# Designing a minibinder against Kingella kingae RodA

The target is annotated as the rod shape-determining protein RodA from Kingella kingae, and may represent one domain of it.

Target sequence: MNFEEMRLSTGLTIDAHNSQQIEISGKIYEFPVYLGDEVCPVAYQTEQEITLNDVQAAFEQGANVLLIGTGEKQRFVSPKLVAQAASLGVGLECMTTAAACRTYMLLRSEGRKVCAWLW

The site comprises a helix, a short strand and nearby loops. A helical, 90-residue minibinder initially meets it through helices 2 and 4.

Starting binder: SDFERMRGLDPLGQQRLALRLAERDPRGFLDFARRFLAELRRRVAAIDDDPAFPSSPNGELAKAKRAIERTIALIEDLAGIAKRRIAAAQ

All structures and binding outcomes here are computed rather than measured. Each mutant is compared with the parent sequence, the best design so far, and all mutations are in the binder.

## Helix 2 and the wider scaffold

Problem: E23, on helix 2, forms a salt bridge with the target's R112. If the parent sequence acquires E23D, which way does binding move?

Solution: Downward, most likely. The mutant has no reliable modelled pose. Aspartate keeps the charge but is one carbon shorter, so it may struggle to reach R112.

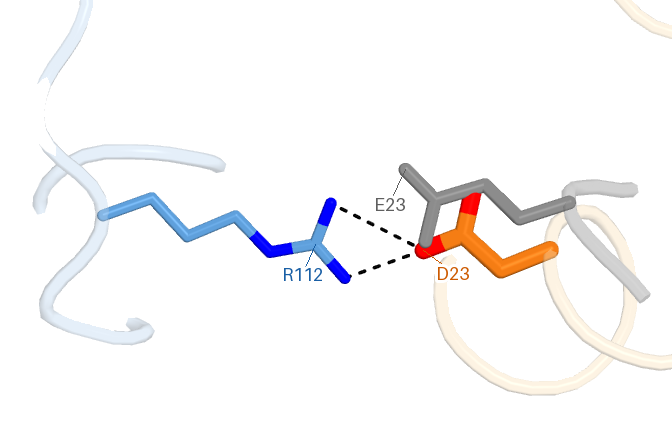
E23D beside the target's R112, with the old side chain gray, the new one orange and target residues blue. Here and below, any dashes link polar atoms that lie close in one sampled model; the text goes by what most predictions agree on, which may be fewer bonds.

Problem: R16 hydrogen-bonds to the target's S109 and pairs with E110, while L74, on helix 4, rests against its R102 and L106. Would R16Y with L74Y tighten or loosen the grip?

Solution: Loosen it greatly, the prediction says, leaving no clear placement. Lost charge or crowding by the aromatic rings could be responsible.

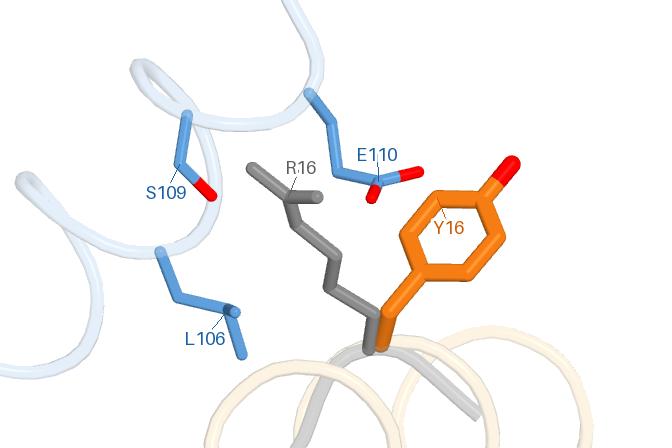
R16Y overlaid on the parent's pose, near the target's L106, S109 and E110.

Problem: A46, on helix 3, makes no lasting target contact. Is the A46G mutant a stronger binder?

Solution: No, it is predicted to bind about as well. Glycine makes no lasting contact either, which probably explains the indifference. The parent sequence stays.

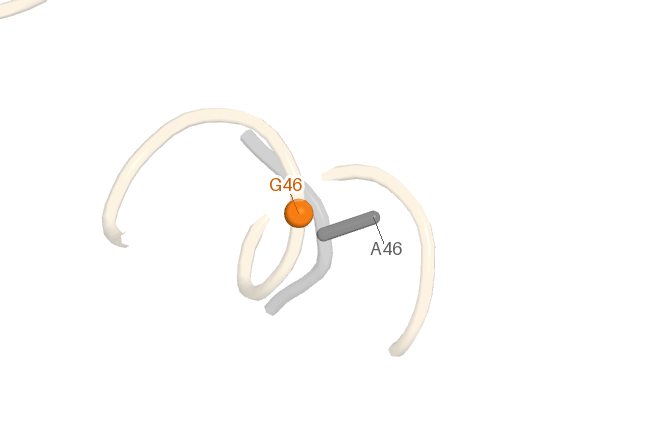
A46G, with no target residue close enough to draw.

Problem: R20, E23 and helix 4's R85 form salt bridges with the target's E110, R112 and E93, respectively. How do R20Y, E23Q and R85K together affect recognition?

Solution: Predicted recognition suffers badly, and the pose becomes uncertain. Tyrosine and glutamine remove charges and lysine shortens the reach, so several bridges may weaken at once.

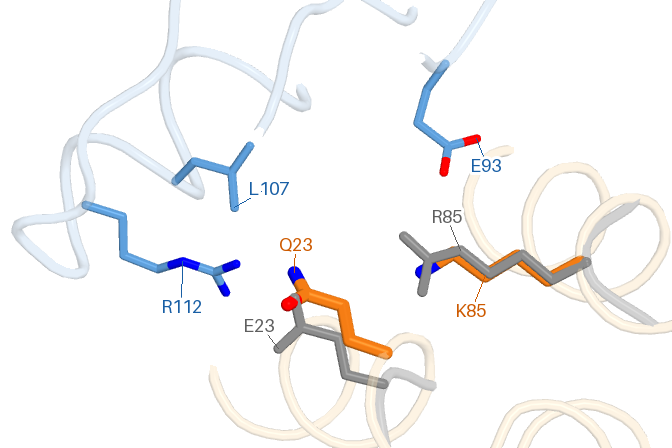
E23Q and R85K overlaid on the parent's pose, near the target's E93, L107 and R112.

## Along helix 4

Problem: R70, on helix 4, has no persistent target contact. Is R70M a gain, a loss or a wash?

Solution: A predicted gain, and R70M joins the parent sequence. Methionine packs against the target's R102. A flexible, neutral side chain probably suits that neighbour better than another positive charge.

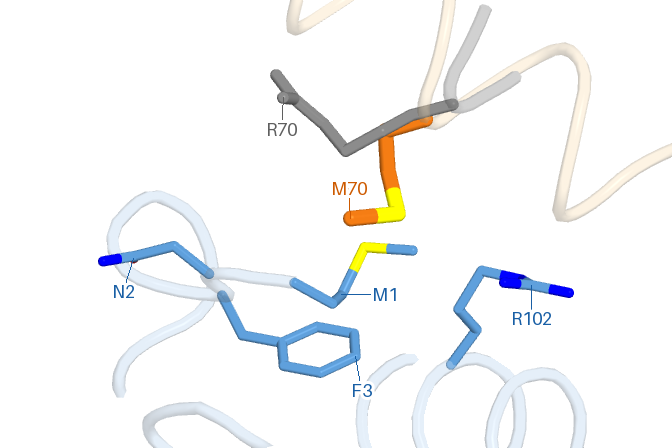
R70M with the target's M1, N2, F3 and R102.

Problem: R84 lies against the target's F76, pairs with E93 and hydrogen-bonds to the C94 backbone. R85 also pairs with E93. Is binding lower or higher after R84M and R85H?

Solution: Far lower in the prediction, with no dependable pose. Methionine cannot donate a side-chain hydrogen bond and histidine is mostly neutral, likely leaving the target's E93 without a charged partner.

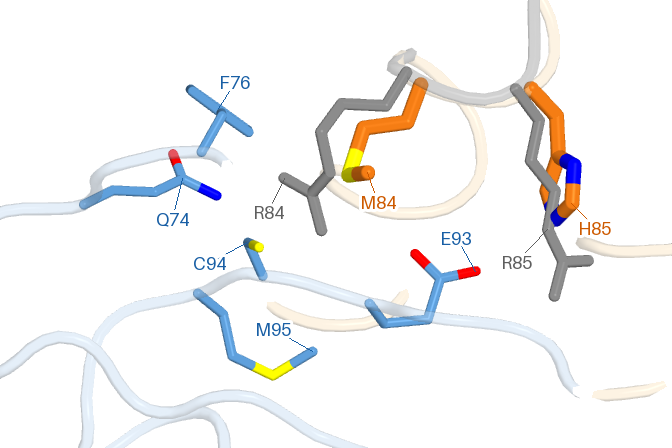
R84M and R85H overlaid on the parent's pose, near the target's F76, E93 and C94.

Problem: E23 pairs with the target's R112, and R84 engages its F76, E93 and C94. If the parent sequence acquires E23L and R84K, where does binding go?

Solution: Sharply downward, most likely, and the placement is unclear. Leucine cannot form a salt bridge, and lysine lacks arginine's flat hydrogen-bonding head. Either could account for the drop.

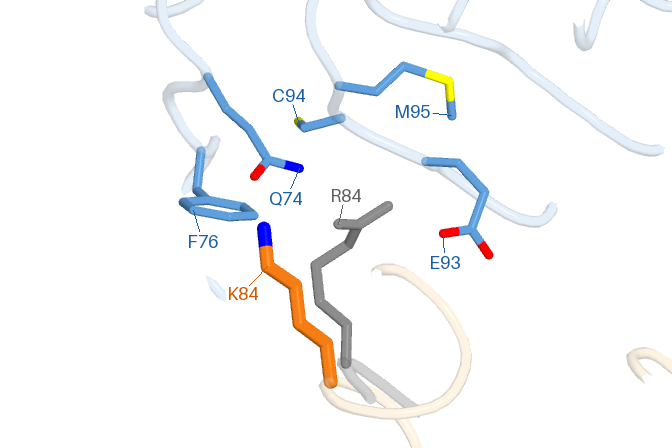
R84K overlaid on the parent's pose, near the target's F76, E93 and C94.

Problem: Q15, on helix 2, grazes the target's L106. M70 leans on its R102, and I81 on its E93 and M95. Would Q15P, M70R and I81L tighten or loosen the grip?

Solution: They are expected to loosen it greatly, and no trustworthy pose emerges. M70R undoes the earlier gain, proline may disturb the helix, and leucine may fit the target's strand differently.

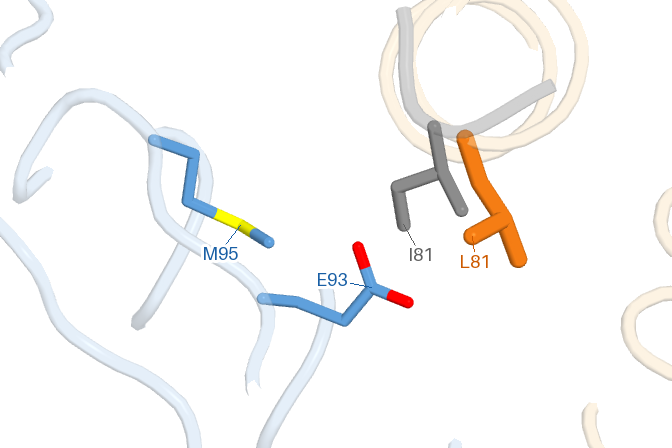
I81L overlaid on the parent's pose, near the target's E93 and M95.

## Around the target's helix and loops

Problem: R16 hydrogen-bonds to the target's S109 backbone and pairs with E110, while L74 touches its R102 and L106. Is the mutant with R16K and L74I a stronger binder?

Solution: Yes, it is predicted to be stronger, and both mutations carry forward. K16 keeps the packing and salt bridge but loses the hydrogen bond, and I74 retains only the target's R102. These contacts do not explain the gain.

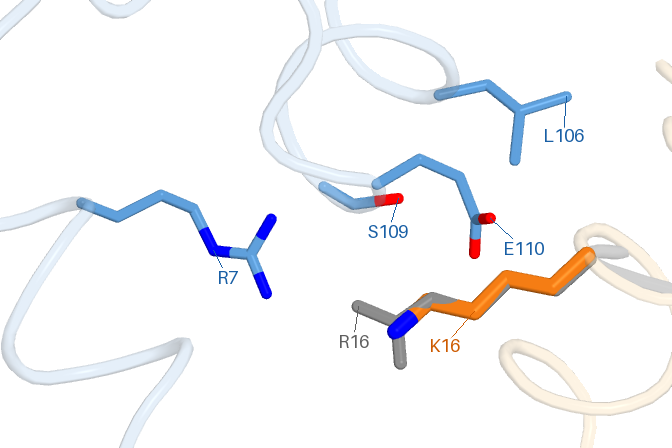
R16K with the target's R7, L106, S109 and E110.

Problem: E23 pairs with the target's R112, helix 4's A73 sits against R102, and R84 meets F76 and the C94 backbone. What do E23Q, A73E and R84K do to recognition?

Solution: Modelled recognition suffers severely, with no settled pose. Glutamate might pair with the target's R102, but may not fit where alanine does. The other two mutations could also weaken polar contacts.

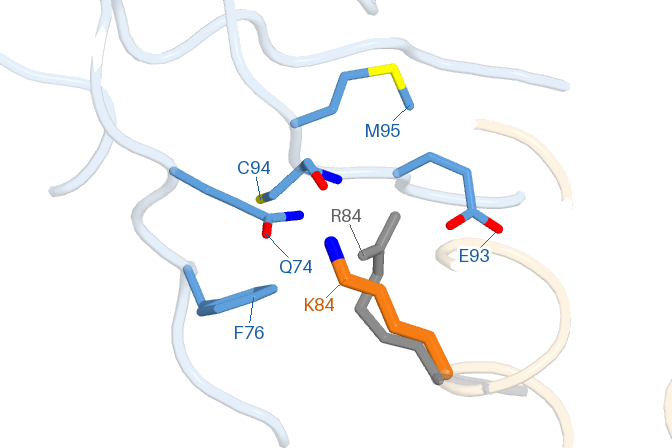
R84K overlaid on the parent's pose, with the target's Q74, F76, E93, C94 and M95.

Problem: E23 still forms its salt bridge with the target's R112. Is E23R a gain, a loss or a wash?

Solution: A large predicted loss, without a reliable pose. Reversing the charge probably turns attraction into repulsion. Together with E23D, this suggests that both charge and length matter.

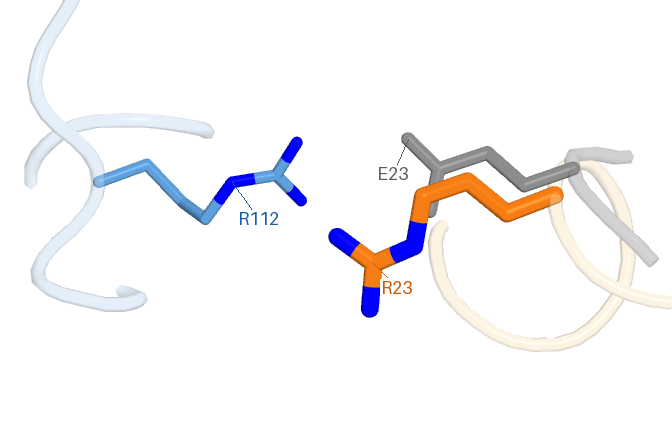
E23R beside the target's R112.

Problem: The binder's F3, on helix 1, and K63, on helix 4, lack stable target contacts, while Q15 brushes the target's L106. Is binding lower or higher after F3L, Q15A and K63R?

Solution: Higher, by prediction, and all three enter the parent sequence. L3 makes no lasting contact, and R63 only grazes the target's E4. However, the binder's A15, P11 and L12 now pack on the target's F3, although D10 comes near the like-charged E5. The smaller alanine may make room for the ring, but no mutant tests it alone.

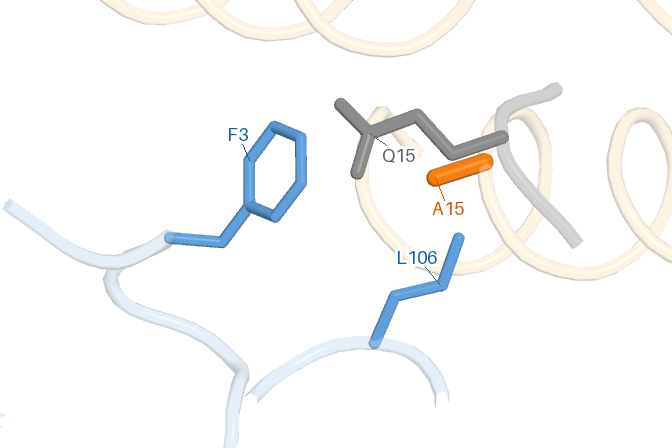
Q15A with the target's F3 and L106.

## The packing faces of helices 2 and 4

Problem: A73 sits against the target's R102. If the parent sequence acquires A73L, which way does binding move?

Solution: Steeply downward, most likely, with the placement in doubt. As with the mutant containing A73E, a larger side chain may not fit.

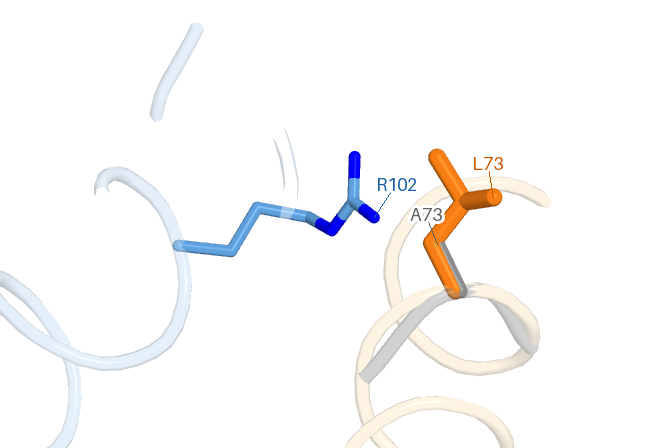
A73L overlaid on the parent's pose, beside the target's R102.

Problem: T71, on helix 4, skims the target's F3, and R84 engages its F76, E93 and C94. Would T71I with R84Y tighten or loosen the grip?

Solution: Loosen it greatly, in the model. I71 has no lasting contact, and Y84 keeps the target's F76 but loses the salt bridge and backbone hydrogen bond. The binder's L12 and A15 also lose the target's F3, and I74 loses R102, suggesting that the disruption spreads.

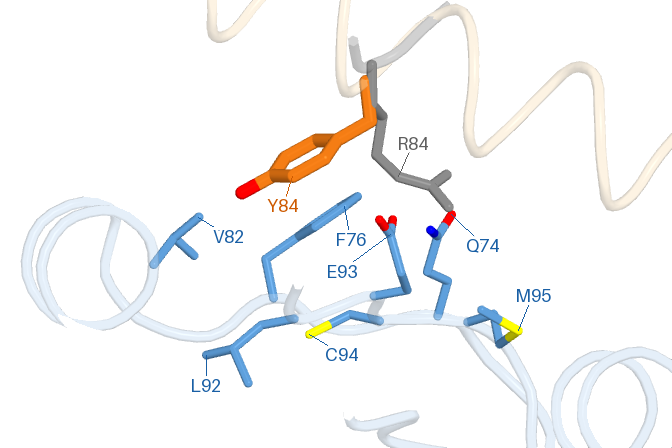
R84Y with target residues including F76, E93, C94 and M95.

Problem: L19, on helix 2, nestles against the target's L106 and L107. Is the L19H mutant a stronger binder?

Solution: No, it is predicted to be far weaker, and its pose is uncertain. A polar ring probably matches two leucines poorly.

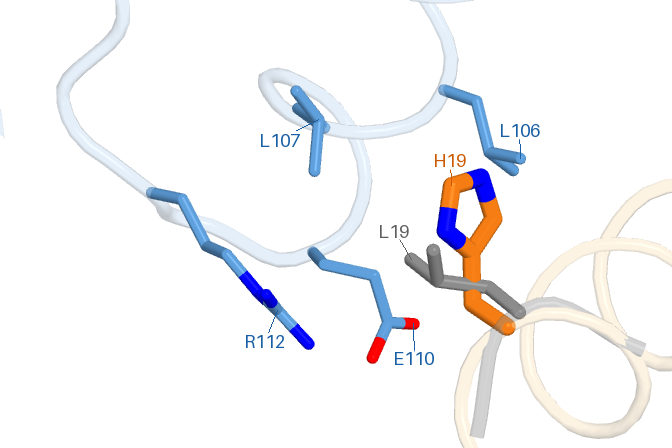
L19H overlaid on the parent's pose, near the target's L106, L107, E110 and R112.

Problem: I74 packs on the target's F3 and R102, neighbouring L78 brushes L106, and R84 engages F76, E93 and C94. How do I74N, L78F and R84E affect recognition?

Solution: Predicted recognition suffers, and the binder adopts a different pose. N74 touches the target's A99 and hydrogen-bonds to R102 and T103, F78 grazes A99, and E84 has no stable contact. The new bonds apparently cannot offset the losses, which may include repulsion from the target's E93.

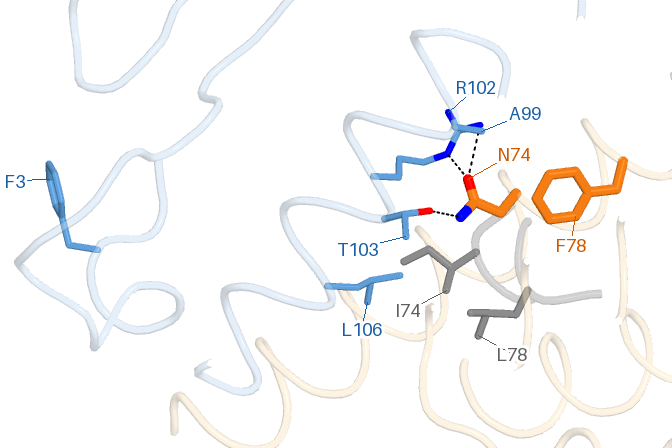
I74N and L78F with the target's F3, A99, R102, T103 and L106.

## What the target wants

The best design carries F3L, Q15A, R16K, K63R, R70M and L74I. Its interface is confidently modelled, and it is predicted to bind far better than the start.

Final binder: SDLERMRGLDPLGQAKLALRLAERDPRGFLDFARRFLAELRRRVAAIDDDPAFPSSPNGELARAKRAIEMTIAIIEDLAGIAKRRIAAAQ

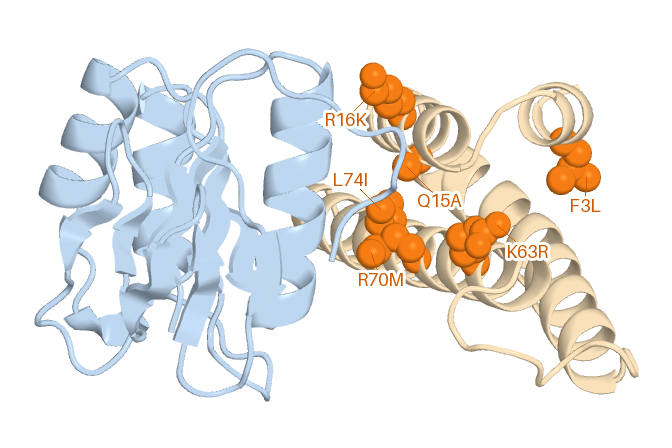
The final complex, with the target pale blue, the binder pale orange and side chains that differ from the start as orange spheres.

The predictions favor a nonpolar centre. The binder's L19 covers the target's L106 and L107, while M70, a small A73 and I74 surround its R102. The binder's P11, L12, A15, M70 and I74 gather around the target's F3.

They also favor complementary charges around that centre. The binder's E23 needs glutamate's charge and reach for the target's R112. Its R20 pairs with the target's E110, D77 with R102, and R84 and R85 with E93, while K16 rests on S109 and E110 and I81 on E93 and M95. R84 also bonds to the target's C94 backbone. Every mutant replacing it fares worse, though none changes it alone.

On these predictions, avoid shortening or reversing the charge at binder position 23, adding bulk at 73, placing a polar ring at 19 or restoring arginine at 70.